The target is YybR, a putative bacterial helix-turn-helix transcriptional regulator.

Target sequence: MPTHQASIKKSGEKLVDKIKRGDVLEKECPSREILRNVTSKWGVLTLLALYGGDSARFSVLRRRVSGISEKMLSQTLQALEADGFIKRTAYQVTPLHVEYSLTIMGEEVAARILELAGWIEVNVPDILEHRQAYQAQNETV

Starting design, a 73-residue minibinder: PPRPDPNSPAGRRRRRARRRAIDALIRYIARLDDDDDDFGSMWAALGAFRSVLTNGSTEDLERFADAFLRAIS

Co-folded model of the target and the binder:
């Protein structure tokens, strides 16, 4: 196993300081895994199913996220919980009752995902105009 | 129109419409394949939802939900 995780214990160091030292191409970038978890198809759909303050049991979430397997939903919830985007609440009743909800950070990341998508939709006309001009320029060669 | 008090009957109706729109969006995206064209379709649908959520009426949310449900027919 690589020792890269042991060096993360000193993670108070800023990325800019690592870049100044010449450590620009780290293969175990934490941001990459976090981004994958929140932008994957199932990650996005799980965040959306809980968006807006809803909570839900596992079976409810599986029904809401149409087509997700039990294994995939479990893996997605575990990853999002580990990153602090989802809170798992276990009620002390018999039988055990467990519900999932977004944390404050989870609501924030979901909103930013939607904002990125929305920004693209607002700028489609300008982006297409630039693309068409670029293509026309390349066709005259 | 103005956003209603969240706890009023109109505010509760808007929350239900938002839930419906999210569910329709989820069903649409869940049926997409993992190819490059459907990757773009997912993000475009998210963008359309963001616009309706921010700028749309409760009726616009209902129309959004209906449109995506028809797309998966």
């Amino acid at each position: 196993m690589p020792t890269h995780q042991a060096s993360i214990k000193k993670s108070g160091e800023k990325l800019v300081d690592k870049i100044k030292r010449g450590d620009v191409l780290e293969k175990e970038c934490p941001s990459r895994e976090i981004l994958r978890n929140v932008t994957s198809k199932w990650g996005v759909l799980t965040l959306l199913a809980l968006y807006g303050g809803d909570s839900a049991r596992f079976s409810v979430l599986r029904r809401r996220v149409s087509g997700i397997s039990e294994k995939m939903l479990s893996q997605t919830l575990q990853a999002l919980e580990a990153d602090g985007f989802i809170k798992r609440t276990a009620y002390q009743v018999t039988p055990l009752h467990v519900e999932y909800s977004l944390t404050i950070m989870g609501e924030e990341v979901a909103a930013r995902i939607l904002e990125l998508a929305g920004w693209i939709e607002v700028n489609v006309p300008d982006i297409l105009e630039h693309r068409q001009a670029y293509q026309a320029q390349n066709e005259t060669v | 129109p103005p956003r209603p008090d969240p706890n009023s009957p109109a505010g509760r109706r808007r929350r239900r419409a938002r839930r419906r729109a999210i569910d329709a969006l989820i069903r649409y995206i869940a049926r997409l394949d993992d190819d490059d064209d459907d990757f773009g379709s997912m993000w475009a649908a998210l963008g359309a939802f963001r616009s309706v959520l921010t700028n749309g009426s409760t009726e616009d949310l209902e129309r959004f939900a209906d449109a995506f449900l028809r797309a998966i027919s």

The site is largely helical. The binder's first helix lies against target Leu45, Leu48 and Ala49, near Arg64, while its second meets target Val44 and the stretch from Ile113 to Glu121. All structures and binding effects here are computed, not measured. Every candidate carries replacements in the current lead, initially the starting design, and is compared with it.

## Candidate 1

Is Arg18His/Ala30Asp a predicted gain, loss or neutral change for binding?

Result: A loss. In the first helix, Asp30 adds hydrogen bonds to target Ser66 and the Gly67 backbone, while His18, like the arginine, only grazes the target. Binder Arg19 loses its hydrogen bond to the target's Ala49 backbone, which may offset the new bonds.

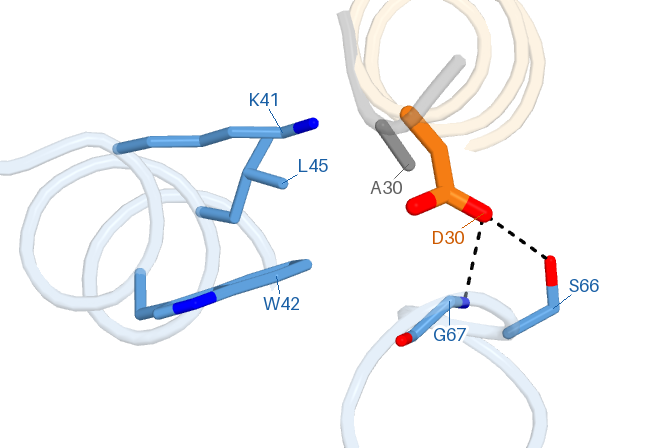
Ala30Asp near target Lys41, Ser66 and Gly67, with the old side chain gray, the new one orange and target residues blue. In every panel, a dashed line is a polar contact in that particular model; the text counts only contacts that most of the models share.

## Candidate 2

Is Ile29Phe/Ala44Glu predicted to bind more strongly than the current lead?

Result: No, more weakly. Phe29 keeps the isoleucine's contact with target Leu45 and adds a backbone hydrogen bond to Lys41. In the second helix, Ala44 brushed target Glu121, but Glu44 finds no stable partner, perhaps because the like charges repel.

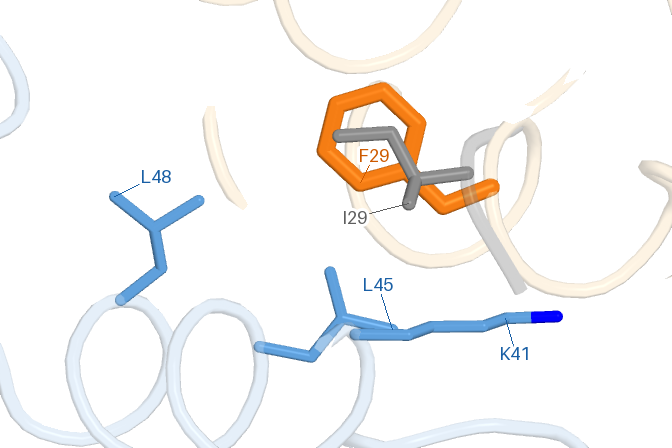
Ile29Phe beside target Lys41, Leu45 and Leu48.

## Candidate 3

Is Ile26Val/Phe49Tyr predicted to be the better binder?

Result: No, predicted worse. Ile26 spans target Leu45, Leu48, Ala49 and Val65, whereas the shorter valine misses Leu48 and Ala49. Tyr49 retains the contact with target Leu114, so an underfilled hydrophobic patch is the likelier cause.

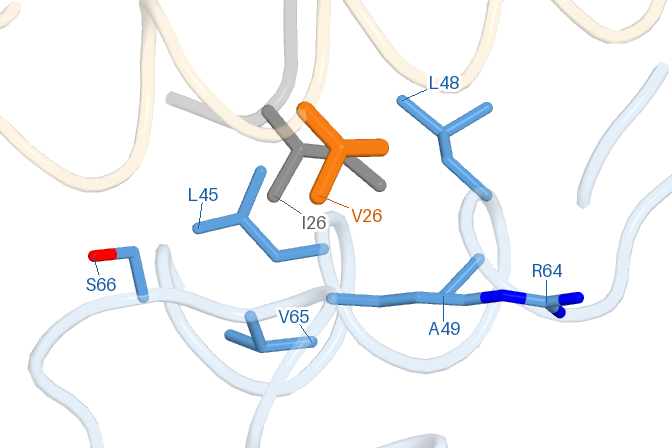
Ile26Val among target Leu45, Leu48, Ala49 and Val65.

## Candidate 4

Briefly, what is Arg50Asn/Glu59Pro expected to do to binding?

Result: It improves it and becomes the current lead. Asn50 keeps the arginine's contacts with target Leu114 and Gly118 but not Glu115, and binder Met42 now meets target Val44. Position 59, in the third helix, stays off the interface. A compact residue may fit position 50 better, though neither replacement is isolated.

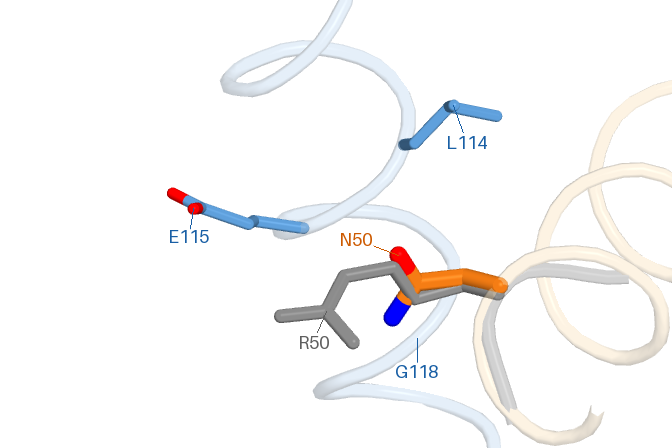
Arg50Asn beside target Leu114, Glu115 and Gly118.

## Candidate 5

Does Asp34Tyr/Asn50Thr bring a predicted gain, a loss or neither?

Result: A large loss. In the binder's loop, Tyr34 trades a salt bridge with target Lys41 for simple packing. Thr50 adds a hydrogen bond to the target's Leu114 backbone, but binder Met42 leaves target Val44. The missing charge pair may contribute, as may threonine's poor fit in helices.

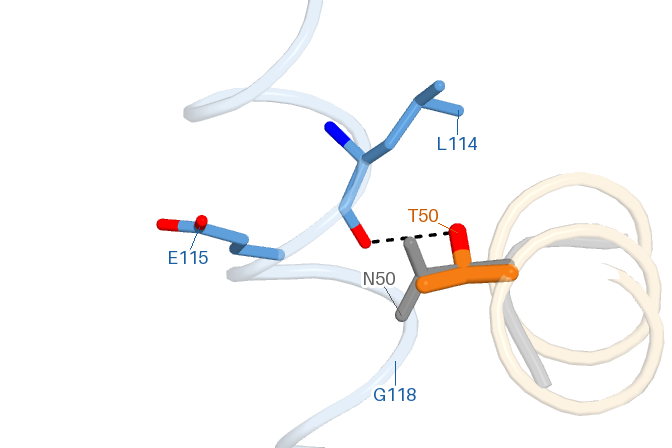
Asn50Thr beside target Leu114, Glu115 and Gly118.

## Candidate 6

Is Ile29Phe/Asn50Arg a stronger predicted binder than the current lead?

Result: No, far weaker. Phe29 only skims target Lys41 and Leu45, where isoleucine sat firmly against Leu45. The restored Arg50 touches target Leu114 and Gly118, as asparagine did. Looser packing and the reversal of an earlier replacement could both matter.

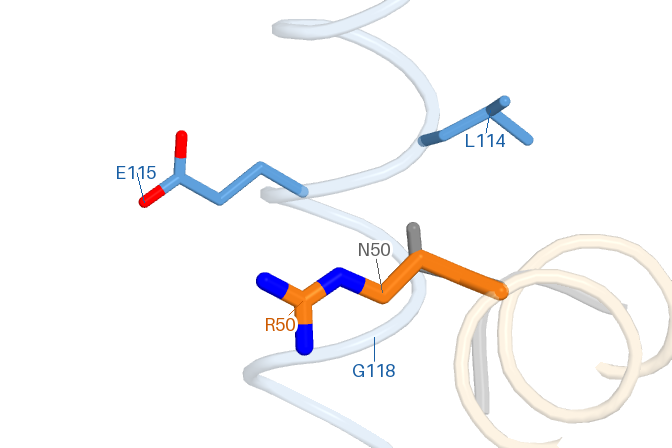
Asn50Arg beside target Leu114, Glu115 and Gly118.

## Candidate 7

Do the predictions make Ile29Trp/Gly47Asn the better binder?

Result: No, much worse, and no reliable binding arrangement emerges. Ile29 rested on target Leu45, and Gly47 lay close to target Ala117, Gly118 and Glu121. Both replacements add bulk, so crowding is plausible, but there are no new contacts to check.

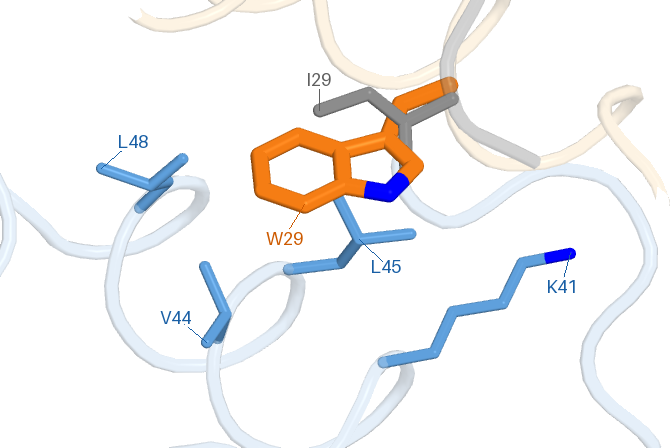
Ile29Trp near target Lys41, Val44, Leu45 and Leu48.

## Candidate 8

In short, how does Ala17Ile/Asp33Gly/Phe49Leu affect predicted binding?

Result: It improves it, and all three replacements carry forward. Leu49 touches target Leu48 as well as Leu114, suggesting that a flexible aliphatic side chain nests better than a ring. Positions 17 and 33 make no lasting contact. Binder Arg19 gains hydrogen bonds to the backbone of target Leu48, Ala49 and Tyr51, while binder Asp34 loses its salt bridge to target Lys41, which therefore seems dispensable.

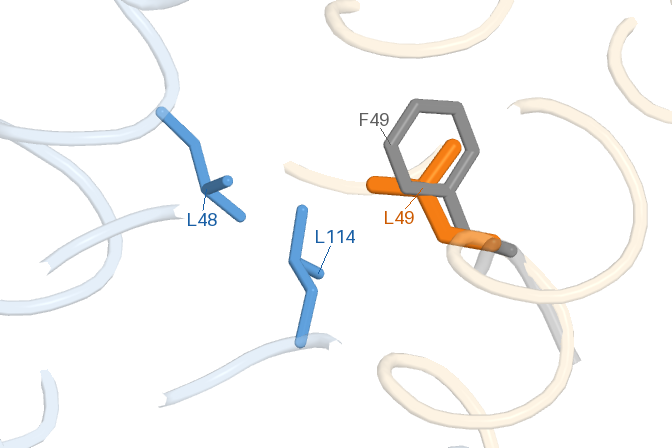
Phe49Leu with target Leu48 and Leu114.

## Candidate 9

For predicted binding, is Asp23Lys/Leu46Ile/Leu53Phe a gain, a loss or neutral?

Result: A large loss. Lys23 turns a salt bridge with target Arg64 into a close pairing of positive charges, and binder Arg19 loses its hydrogen bonds to the target backbone. Ile46 trades target Val44 for Ala117, while Phe53 presses more firmly on target Leu114. Repulsion is a likely contributor.

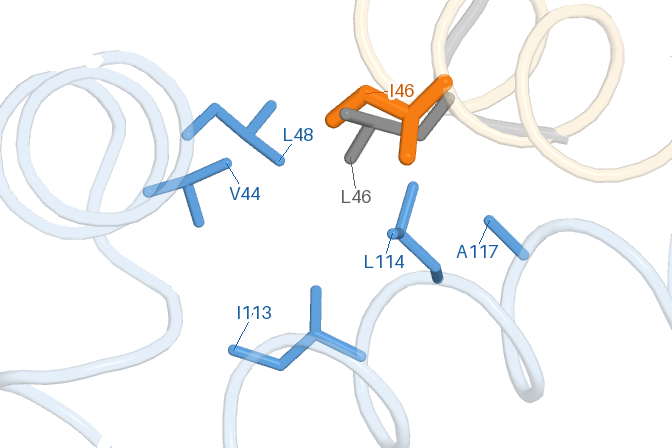
Leu46Ile among target Val44, Leu114 and Ala117.

## Candidate 10

Is Ile22Tyr/Trp43Val/Gly47Asn expected to bind more strongly than the current lead?

Result: No, far more weakly, and the binder cannot be placed with confidence. Ile22 covered target Leu48, and Trp43 covered target Ile113 and Ala117, a surface valine probably cannot fill. Asn47 again accompanies an unresolved complex, which casts suspicion on it without isolating it.

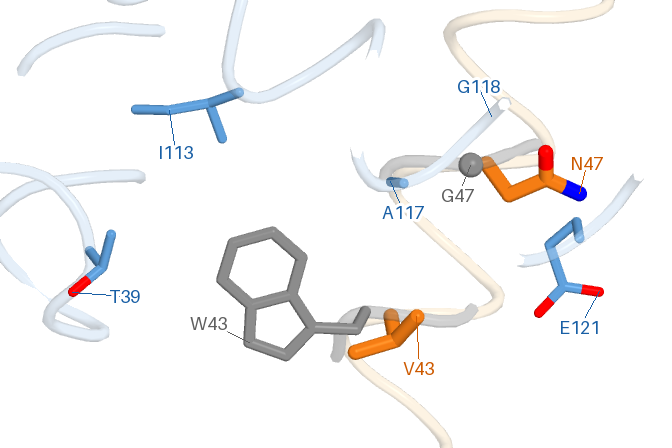
Gly47Asn and Trp43Val near target Ile113, Ala117, Gly118 and Glu121.

## Candidate 11

Is Asp23Ser/Leu53Tyr the better binder as modelled?

Result: No, much worse. Ser23 gives up the salt bridge to target Arg64, and Tyr53 loses the leucine's light contact with target Tyr51 and Leu114. Binder Arg19 again loses its bonds to the target backbone. Removing the acid may be costly even without introducing repulsion, though position 53 changes too.

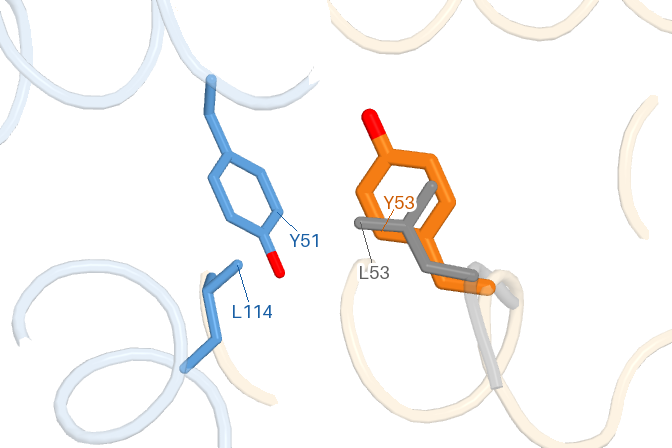
Leu53Tyr near target Tyr51 and Leu114.

## Candidate 12

What is the predicted effect of Ala30Arg/Leu32Arg on binding?

Result: It impairs it severely. Ala30 and the loop residue Leu32 both hydrogen-bond to target Lys41 through their backbones, and both bonds disappear. Arg30 reaches target Trp42, Leu45 and Ser66 but brings positive charge near Lys41, probably a poor trade. Arg32 makes no stable contact.

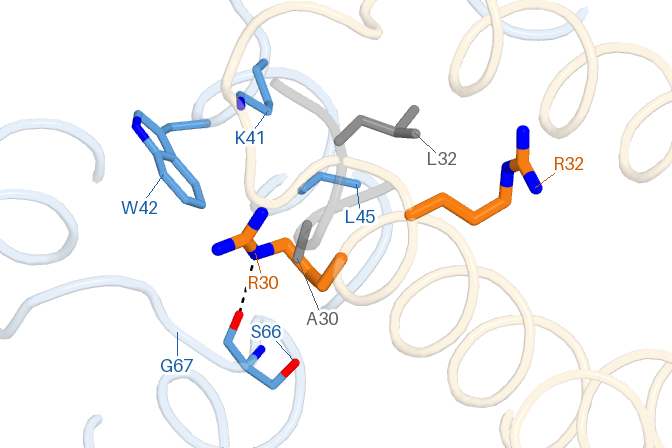
Ala30Arg and Leu32Arg near target Lys41, Trp42, Leu45 and Ser66.

## Candidate 13

Does Ala30Leu/Leu49Met count as a predicted gain, loss or neutral change?

Result: A loss. Leu30 packs against target Trp42, Leu45, Val65 and Ser66 but forfeits the backbone hydrogen bond to Lys41. Met49 keeps target Leu114 and lets go of Leu48. The extra hydrophobic contact at position 30 apparently cannot compensate.

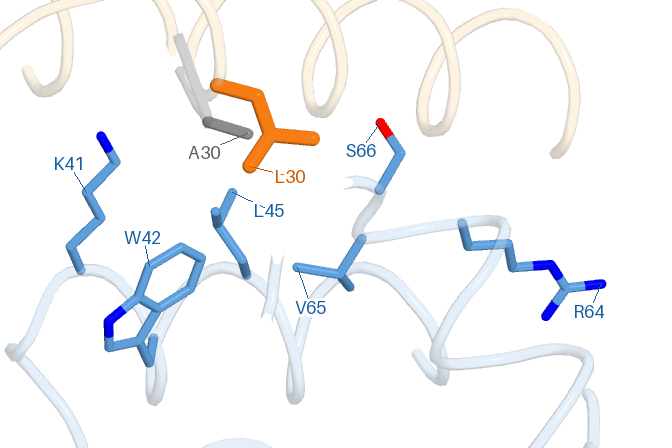
Ala30Leu among target Lys41, Trp42, Leu45, Val65 and Ser66.

## Candidate 14

Is Ala44Ser/Ser51Arg predicted to bind more strongly than the current lead?

Result: Yes, more strongly, and it becomes the current lead. Where alanine merely brushed target Glu121, Ser44 forms a hydrogen bond. Binder position 51 has no steady partner before or after. A small hydroxyl donor suits a carboxylate, making serine the likelier contributor, although it is not tested alone.

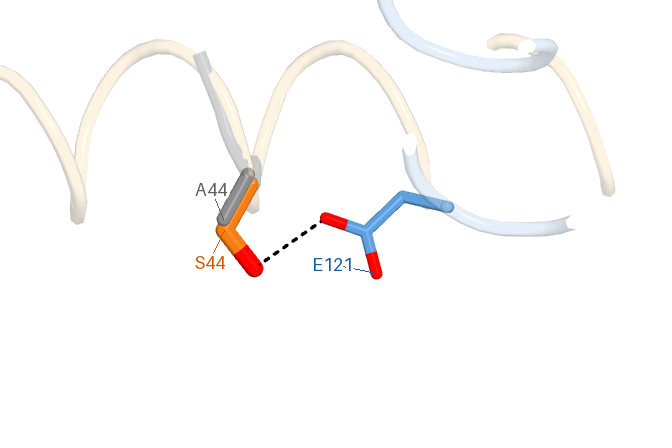
Ala44Ser beside target Glu121.

## Candidate 15

Is Asp23Leu/Leu25Arg expected to be the better binder?

Result: No, far worse, with no dependable model of the complex. Leucine cannot reproduce Asp23's salt bridge to target Arg64, and Arg25 puts a charge where leucine grazed target Leu48. The first explanation fits the other replacements at position 23.

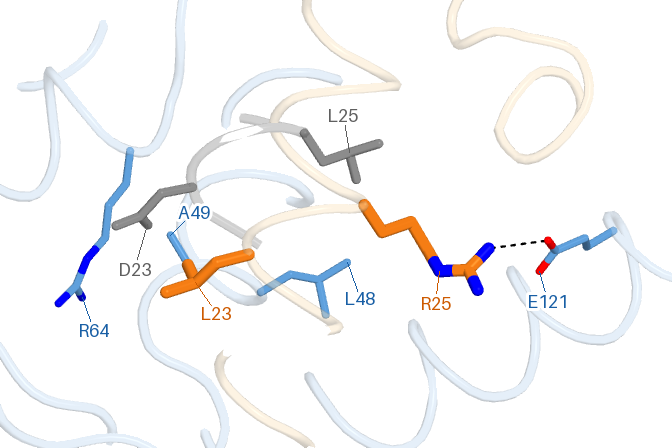
Asp23Leu and Leu25Arg near target Leu48, Ala49 and Arg64.

## Candidate 16

Briefly, what does Leu25Ala/Phe39Glu do to predicted binding?

Result: It has essentially no effect, and the current lead stays. Ala25 drops a faint contact with target Leu48, and position 39, in the second helix, engages the target with neither side chain. Binder Met42 also leaves target Val44. Both replaced positions appear peripheral.

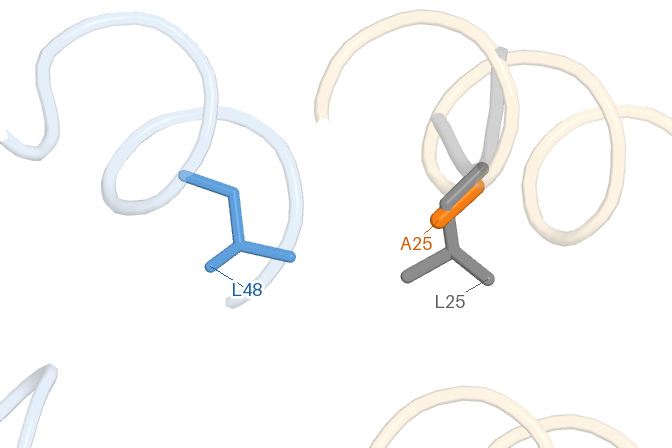
Leu25Ala near target Leu48.

## What the predictions favor

The best design is candidate 14, carrying Ala17Ile/Asp33Gly/Ala44Ser/Phe49Leu/Arg50Asn/Ser51Arg/Glu59Pro. It is predicted to bind far better than the starting design, with a confidently modelled interface.

Final sequence: PPRPDPNSPAGRRRRRIRRRAIDALIRYIARLGDDDDDFGSMWSALGALNRVLTNGSTPDLERFADAFLRAIS

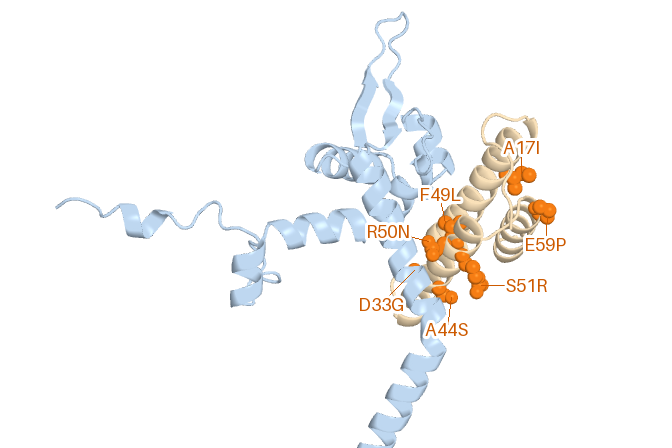
The final complex, with the target pale blue, the binder pale orange and side chains that differ from the start as orange spheres.

The predictions favor a hydrophobic center of well-fitted side chains. Binder Ile22, Ile26 and Ile29 cover the target's Leu45 and Leu48 patch, Trp43 covers target Ile113 and Ala117, and Leu46 and Leu49 link target Val44 and Leu48 to Leu114. Compact Asn50 sits against target Leu114 and Gly118.

Around that center, they favor matched polar partners: binder Asp23 for target Arg64, binder Arg19 for target Asp54 and the nearby backbone, and binder Ser44 for target Glu121. Binder Ala30 and Leu32 hold target Lys41 through their backbones.

Because replacements come in groups, the warnings are inferences. The predictions disfavor removing the binder's acid at 23, shrinking 26 or 43, putting aromatic rings at 29, enlarging Ala30 or Gly47, and placing like charges beside target Lys41, Arg64 or Glu121.